The target is a bacterial YHS domain-containing protein, and the binder is an antibody Fv.

Target sequence: MSKTTLTDGSPVTPDHREINPATGQQKGYVVLSAEERAKGFVRPVRRTYVHSKCGVATTMGQAIAETYARQPDFYSGTFCVGCRPHFPVGEDGEFVWDDGSKVGT

Starting design: VH: EVQLVQSGAEVKKPGESLKISCKGSGYDFDDHDIGWVRQMPGKGLEWMGIIVLDEGYIRYSPSFQGQVTISADKSISTAYLQWSSLKASDTAMYYCARKNERSRNSYHFAYWGQGTLVTVSS VL: QSVLTQPPSVSGAPGQRVTISCTGSSSNSGFWWYSHWYQQLPGTAPKLLIYGNRRRPSGVPDRFSGSKSGTSASLAITGLQSEDEADYYCQSEVSNNDYGVFGGGTKLTVL

Folding the sequences together gives this model.
Amino acid sequence: MSKTTLTDGSPVTPDHREINPATGQQKGYVVLSAEERAKGFVRPVRRTYVHSKCGVATTMGQAIAETYARQPDFYSGTFCVGCRPHFPVGEDGEFVWDDGSKVGT
Amino acid sequence: EVQLVQSGAEVKKPGESLKISCKGSGYDFDDHDIGWVRQMPGKGLEWMGIIVLDEGYIRYSPSFQGQVTISADKSISTAYLQWSSLKASDTAMYYCARKNERSRNSYHFAYWGQGTLVTVSS
Amino acid sequence: QSVLTQPPSVSGAPGQRVTISCTGSSSNSGFWWYSHWYQQLPGTAPKLLIYGNRRRPSGVPDRFSGSKSGTSASLAITGLQSEDEADYYCQSEVSNNDYGVFGGGTKLTVL
Repeated sequence: MSKTTLTDGSPVTPDHREINPATGQQKGYVVLSAEERAKGFVRPVRRTYVHSKCGVATTMGQAIAETYARQPDFYSGTFCVGCRPHFPVGEDGEFVWDDGSKVGT
Repeated sequence: EVQLVQSGAEVKKPGESLKISCKGSGYDFDDHDIGWVRQMPGKGLEWMGIIVLDEGYIRYSPSFQGQVTISADKSISTAYLQWSSLKASDTAMYYCARKNERSRNSYHFAYWGQGTLVTVSS
Repeated sequence: QSVLTQPPSVSGAPGQRVTISCTGSSSNSGFWWYSHWYQQLPGTAPKLLIYGNRRRPSGVPDRFSGSKSGTSASLAITGLQSEDEADYYCQSEVSNNDYGVFGGGTKLTVL
């Protein structure tokens, strides 16, 4: 029914954006549902991005990677494991793929 | 064309309840979030809250949490803003507005209703 | 209360360039990512001018431009015209992007 779930396939809850203070990550990340991702991708599925400003690579789960590949502008920001908070993605964002292209485009 | 059409102006007394509406047309209603914005007479815009229609939950600005209720009826493509007990300080113009982008972390509004003037006086 | 600060008014003569500032609090580190701008003509609903710091919706003239650096954003209007006389609001997201917030608004007077 919903076109989105949490990464484990469960329904989105309102508290998913709450920050775990130990990691700096959200409690849960919203992704496109498995049904939506099965409709195909407009970008390669990529698991690792680099924060241009700090140089640290972050590896994401498959559902998030497929969500980027299905709908590149789905997210406004993503997590940097080196810096610990989230930063913008997109044309003006702070993250790149290994080929230098911008995450979220 | 995308349209948001709001219910007409209201004149109410303190303590009365009120539910105003915002009907969306020209797009898939469930795919886009609807927000509400207050503008008190002669004052600026205030972001009140947004209903995330695909996921079925609501986010409120802290100033409005517990003060109003945002809801929707997807079967008639309509969002609502509701008070259980109006105050004179609720006198304002109320706009509904739709997000254009499906981005999860941006709450800008590309399409706006015409506004509903609510006047609360004794 | 607004966490985005705008000057209450600005003015310019026709043909001039004006800027309107919007300054956010640094207390929301990592959450002040994007600025958006609206024009509100007297007696009308607001109209989106700029989103995502610098992007213009279709139909907005290129004499309107936006920029952002850190917690400070700016709307620039070049070639000022009498029809630009309006209220202008910045907007962003706060508290881990949980909700939106508008600035207090700026009245632009064309001299």

The site spans the target's N-terminus (Met1 to Thr4), a loop carrying Val12 to Arg17, and the loops and strands from Asp73 to Thr78 and His86 to Asp92. Numbering is sequential along each chain, and binder residues are marked heavy or light. All structures and outcomes here are predicted by a model, and none has been tested experimentally. Each step mutates the parent, the best design so far.

## Step 1

Problem: Heavy Asp31 forms a salt bridge with target Lys3, and heavy Ser103 hydrogen-bonds to target Ser76. What happens with lysine in place of Asp31 and tyrosine in place of Ser103?

Solution: Predicted binding is about the same, and the parent stays. The lysine bonds to target Met1's backbone, while the tyrosine grazes target Asp73 and Phe74. New contacts may offset those lost.

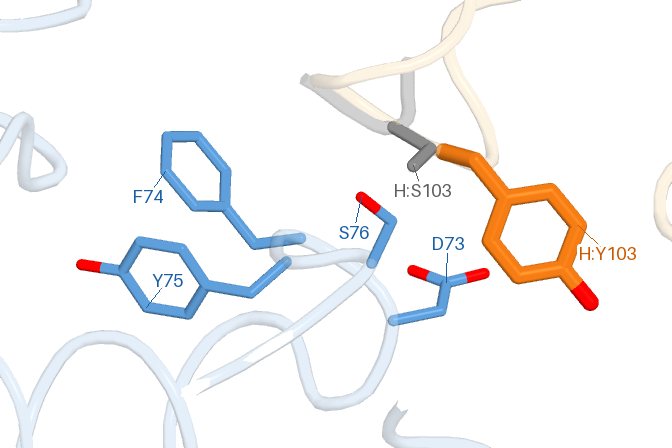
Tyrosine (orange) in place of heavy Ser103 (gray), with target Asp73 to Ser76 (blue). Here and below, any dashes link polar atoms that lie close in one sampled model; only those that persist from model to model count as bonds in the text.

## Step 2

Problem: Light Gly30 makes no lasting target contact. What does histidine in its place do?

Solution: The prediction is essentially level, so the parent stays. Histidine also lacks steady contact, probably explaining the tie.

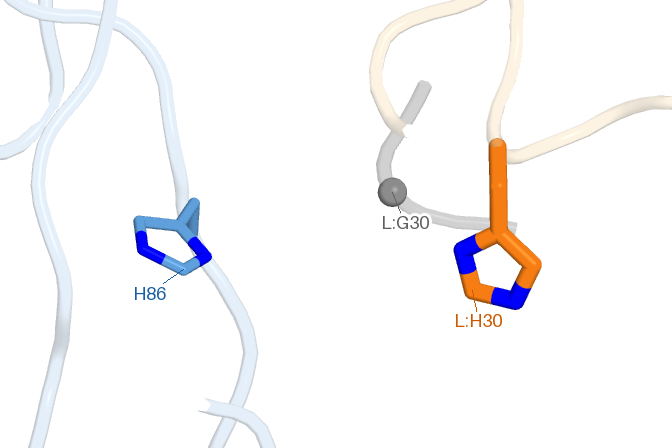
Histidine in place of light Gly30, with target His86.

## Step 3

Problem: Heavy Asn105 bonds through its backbone to target Ser76, while light Glu93 has no steady contact. What about glutamine in place of Asn105 and tyrosine in place of Glu93?

Solution: The pair is expected to enhance affinity and is carried forward. Glutamine rests against target Asp73 and Ser76 and bonds to the backbones of target Tyr75 and Gly104. The tyrosine makes no steady contact. Glutamine's longer reach may help, but neither mutation is tested alone.

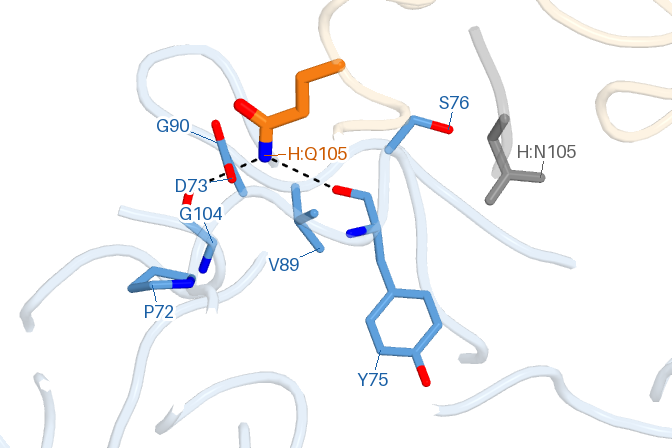
Glutamine in place of heavy Asn105, with target Asp73, Tyr75 and Ser76, the old binder overlaid on the new pose.

## Step 4

Problem: Heavy Gln105 holds those contacts, while light Phe31 has no steady ones. How do serine in place of Gln105 and tyrosine in place of Phe31 fare?

Solution: The variant is predicted to bind more weakly. Serine touches target Ser76 and bonds to target Asp73's backbone, but seems too short for glutamine's hydrogen bonds. The tyrosine finds no partner.

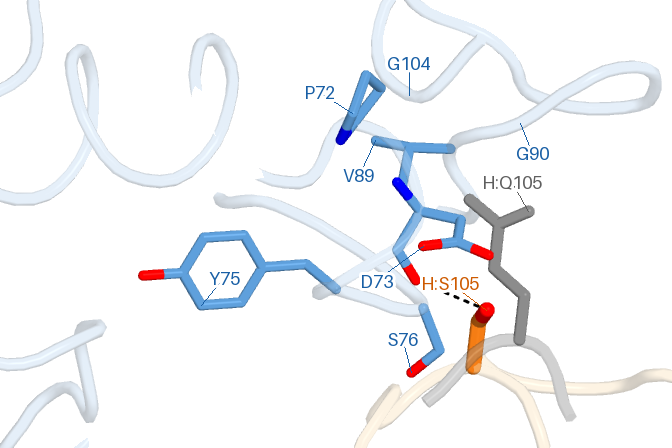
Serine in place of heavy Gln105, with target Asp73, Tyr75 and Ser76.

## Step 5

Problem: Heavy Gln105 lies against target Asp73 and Ser76, light Arg54 salt-bridges target Glu91 and Asp92, and light Asn97 grazes target Arg17. What follows from arginine in place of Gln105, tyrosine in place of Arg54 and threonine in place of Asn97?

Solution: The design comes out far behind in the prediction, with no reliable binding geometry. Tyrosine cannot keep the salt bridges, although any of the mutations could be responsible.

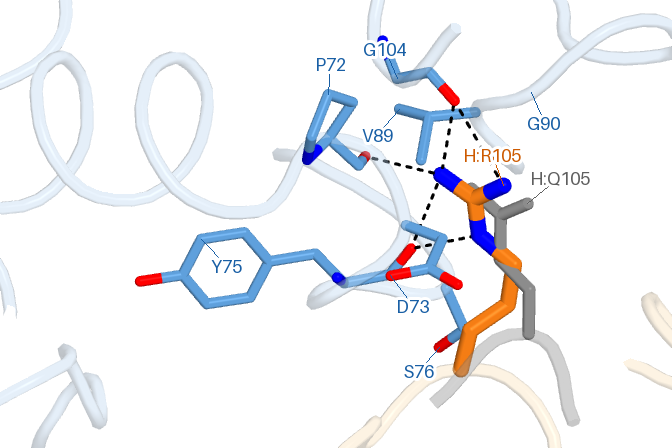
Arginine in place of heavy Gln105, with target Asp73, Tyr75 and Ser76.

## Step 6

Problem: Heavy Asp54 hydrogen-bonds to target Ser2, Lys3 and Thr4, and light Asn96 to target Arg17 and Gln26. What about leucine in place of Asp54 and glutamine in place of Asn96?

Solution: These mutations are expected to reduce affinity. Leucine merely packs against target Lys3 and Thr4, and glutamine brushes target Arg17 and His86. Lost hydrogen bonds at either position are the likely cost.

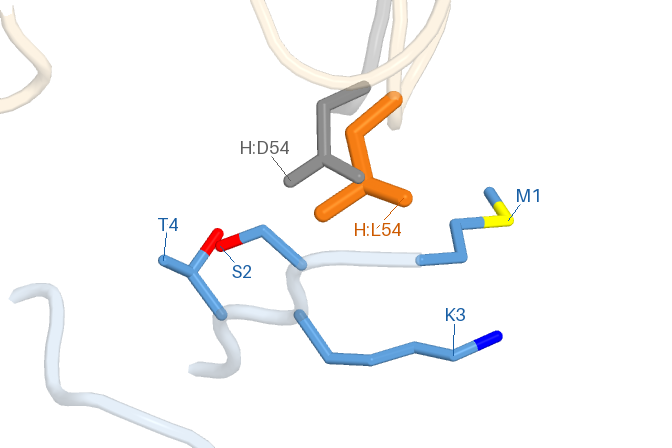
Leucine in place of heavy Asp54, with target Met1 to Thr4.

## Step 7

Problem: Light Asn97 only skims target Arg17. What does arginine in its place do?

Solution: The design is predicted to bind worse. The new arginine makes no steady contact, and heavy Tyr57 loses its hydrogen bond to target Arg17. Repulsion between the positive charges may be involved.

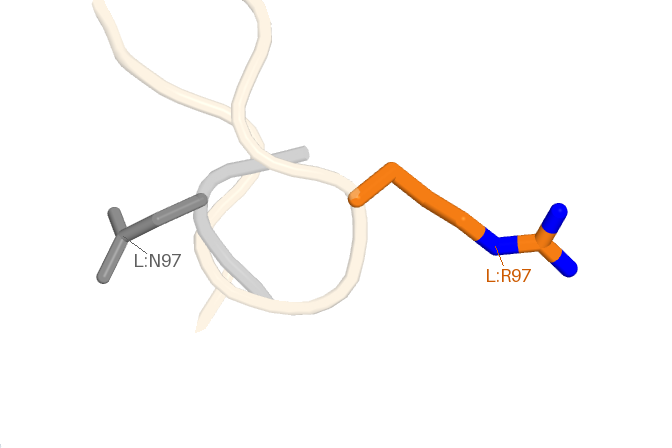
Arginine in place of light Asn97, the old binder overlaid on the new pose, with no target residue close enough to draw.

## Step 8

Problem: Heavy Arg102 grazes target Thr4, Gln71 and Phe74, light Arg55 salt-bridges target Glu91, and light Ser95 lacks steady contact. What happens with phenylalanine in place of Arg102, lysine in place of Arg55 and tyrosine in place of Ser95?

Solution: This variant is predicted to bind more tightly and becomes the parent. Phenylalanine packs against target Lys3, while the new lysine scarcely reaches target Glu91. Tyrosine lies against target Arg17 and His86, bonding to target Gln26 and, through its own backbone, to Arg17. The added aromatic packing plausibly outweighs the lost salt bridge.

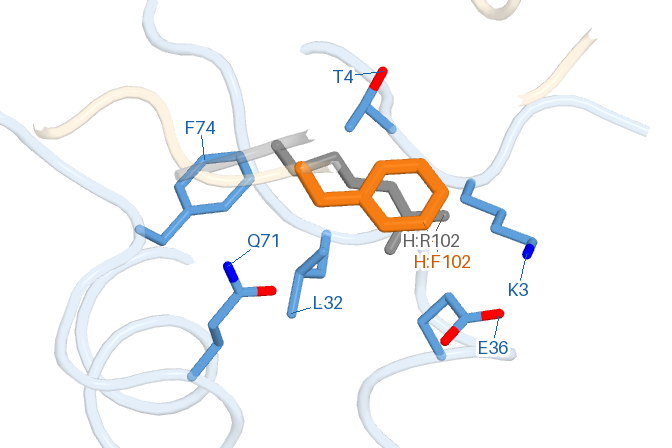
Phenylalanine in place of heavy Arg102, with target Lys3, Thr4, Gln71 and Phe74.

## Step 9

Problem: Salt bridges join heavy Asp31 to target Lys3, light Arg54 to target Glu91 and Asp92, and light Asp98 to target Arg17. How do tryptophan in place of Asp31, asparagine in place of Arg54 and glutamate in place of Asp98 fare?

Solution: They are expected to reduce affinity sharply. The modelled complex is too uncertain to read contacts from, but removing complementary charges is a plausible cause.

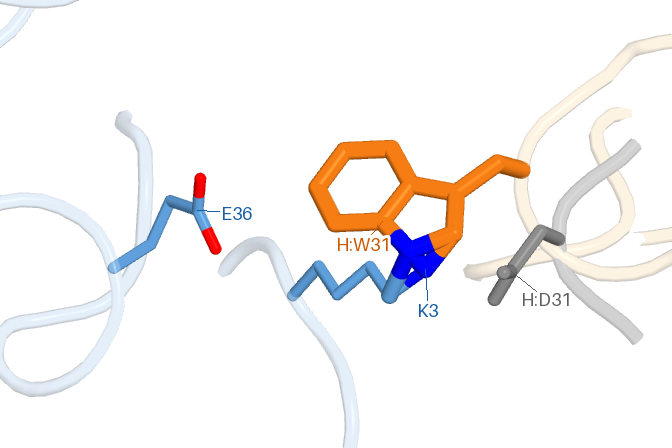
Tryptophan in place of heavy Asp31, with target Lys3 and Glu36.

## Step 10

Problem: Heavy Ser103 bonds to target Asp73's backbone, and light Ser35 has no stable contact. What about asparagine in place of Ser103 and glutamine in place of Ser35?

Solution: The pair comes out ahead in the prediction and is kept. Asparagine settles against target Phe74, and light Tyr34 gains packing with target Pro88. The glutamine does not engage the target, so asparagine is the likelier contributor, though this step cannot separate them.

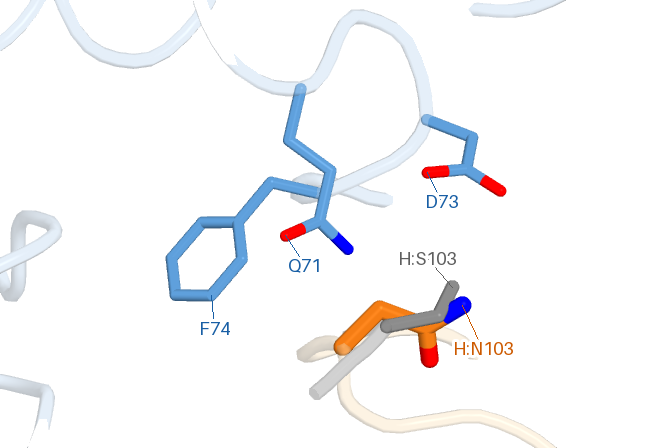
Asparagine in place of heavy Ser103, with target Gln71, Asp73 and Phe74.

## Step 11

Problem: Heavy Glu55 touches target Val12, heavy Phe102 contacts target Lys3 and Gln71, and light Arg54 pairs with target Glu91 and Asp92. What follows from glutamine in place of Glu55, tyrosine in place of Phe102 and glycine in place of Arg54?

Solution: The design is predicted to bind far more weakly. Glutamine adds hydrogen bonds to target Ser2, Thr4 and Val12, and tyrosine adds packing with target Thr4 and Leu32, but glycine loses the salt bridges. That loss probably dominates, since every variant lacking light Arg54 falls far behind, although always alongside other mutations.

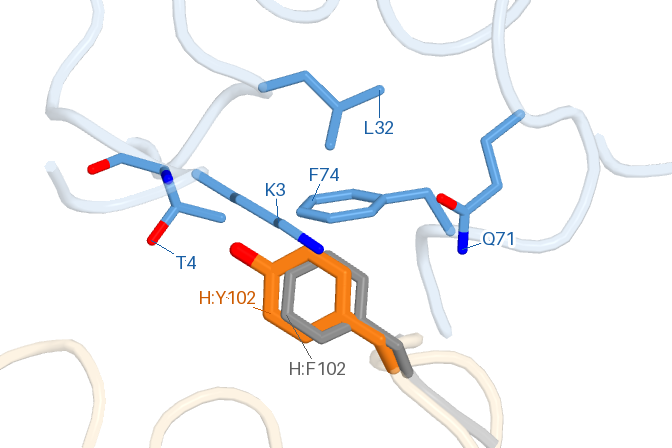
Tyrosine in place of heavy Phe102, with target Lys3, Thr4, Leu32 and Gln71.

## Step 12

Problem: Heavy His108 has no steady target contact. What does serine in its place do?

Solution: The mutation is expected to enhance affinity and joins the parent. Serine makes no steady contact either. Elsewhere, heavy Asn103 gains packing with target Tyr75 and Ser76, and heavy Glu55 replaces heavy Asp54 in bonding to target Thr4. Direct contacts do not explain the gain; the smaller residue may let its loop settle differently.

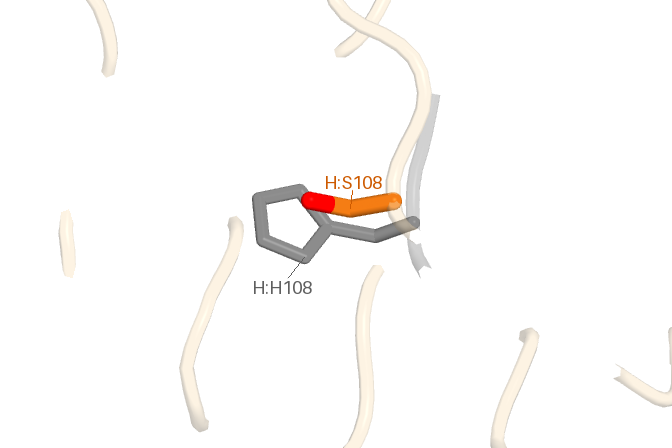
Serine in place of heavy His108, with no target residue near enough to show.

## Step 13

Problem: Heavy Asn103 now lies along target Phe74, Tyr75 and Ser76. What happens with the original serine in its place?

Solution: The reversal is predicted to bind much worse. Serine turns to target Asp73, touching it and forming hydrogen bonds, while heavy Asp31 loses its salt bridge. This lone mutation shows that asparagine matters in this parent, probably through its broader fit.

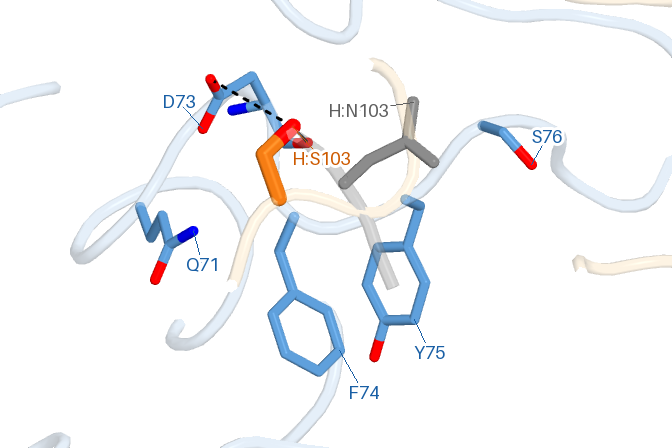
Serine in place of heavy Asn103, with target Asp73 to Ser76.

## Step 14

Problem: Light Tyr93 now touches and hydrogen-bonds to target Ser76, and light Tyr95 contacts target Arg17, Gly77 and His86. How do arginine in place of Tyr93 and aspartate in place of Tyr95 fare?

Solution: They come out far behind in the prediction. The arginine brings a like charge near target Arg17, which the aspartate hardly reaches. Lost ring packing and repulsion may both contribute.

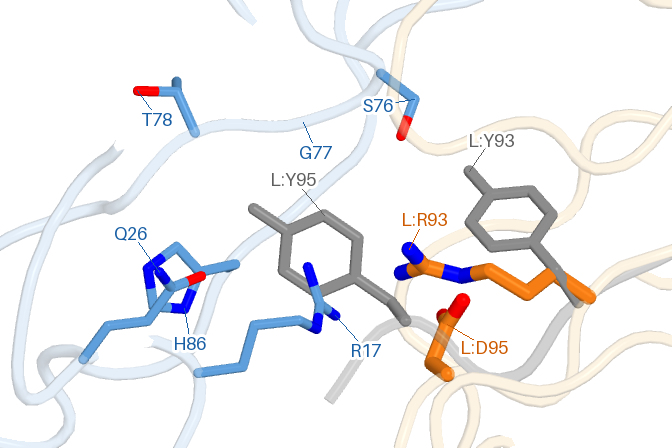
Arginine in place of light Tyr93 and aspartate in place of light Tyr95, with target Arg17, Ser76, Gly77 and His86.

## Step 15

Problem: Heavy Asp54 bonds to target Ser2 and Lys3, and heavy Asn103 covers target Phe74 to Ser76. What about glutamate in place of Asp54 and serine in place of Asn103?

Solution: The pair is expected to reduce affinity greatly. Glutamate still contacts target Ser2 and Lys3, while serine again shifts to target Asp73. Serine alone causes a large predicted loss, so glutamate's effect is unclear.

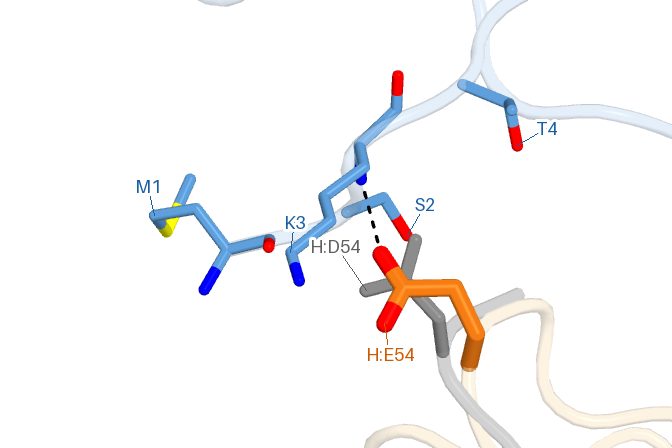
Glutamate in place of heavy Asp54, with target Met1 to Thr4.

## Step 16

Problem: Heavy Tyr57 rests on target Pro14 and His16, and heavy Asn103 on target Phe74 to Ser76. What follows from methionine in place of Tyr57 and tryptophan in place of Asn103?

Solution: The variant is predicted to bind more weakly, and the parent stays. Methionine keeps only target Pro14, and tryptophan packs only against target Asp73. Poorer fit at either position could explain the result.

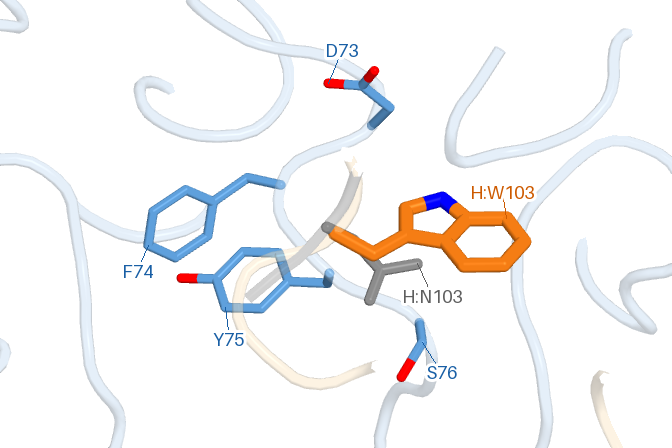
Tryptophan in place of heavy Asn103, with target Asp73 to Ser76.

## What the target wants

The best design comes from step 12 and is predicted to bind far better than the start. It carries heavy Phe102, Asn103, Gln105 and Ser108, with light Gln35, Lys55, Tyr93 and Tyr95.

Final design: VH: EVQLVQSGAEVKKPGESLKISCKGSGYDFDDHDIGWVRQMPGKGLEWMGIIVLDEGYIRYSPSFQGQVTISADKSISTAYLQWSSLKASDTAMYYCARKNEFNRQSYSFAYWGQGTLVTVSS VL: QSVLTQPPSVSGAPGQRVTISCTGSSSNSGFWWYQHWYQQLPGTAPKLLIYGNRKRPSGVPDRFSGSKSGTSASLAITGLQSEDEADYYCQSYVYNNDYGVFGGGTKLTVL

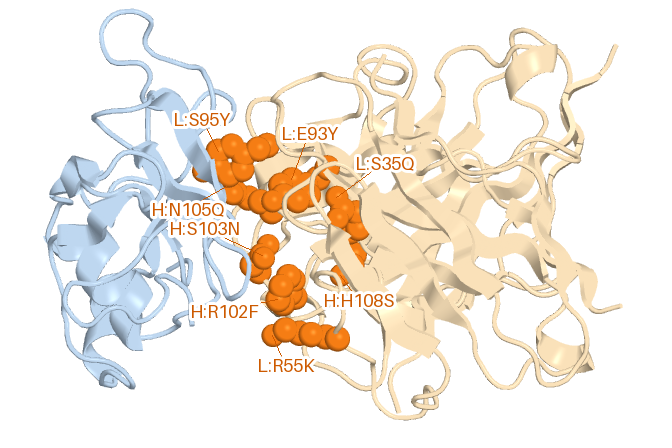
The final complex, with the target pale blue, the binder pale orange and mutated side chains as orange spheres.

The predictions favor amides and aromatics around target Phe74 to Gly77 and His86 to Pro88. Heavy Asn103 and Gln105 supply the amides, flanking heavy Arg104, which packs against target Val30 and Phe74. Light Trp33, Tyr34, Tyr93 and Tyr95 supply the rings. Away from direct contact, serine is preferred to histidine at heavy 108.

Around this center, they favor complementary charges: light Arg54 for target Glu91 and Asp92 and, on thinner evidence, heavy Asp31 for target Lys3 and light Asp98 for target Arg17. Heavy Asp54 and Glu55 offer hydrogen bonds to the target's N-terminal segment, and heavy Tyr57 covers target Pro14 and His16.

The predictions argue against replacing light Arg54 or the contacting tyrosines, adding positive charge near target Arg17, placing leucine at heavy 54, or using serine or tryptophan at heavy 103. Of these warnings, only serine at heavy 103 and arginine at light 97 rest on single mutations.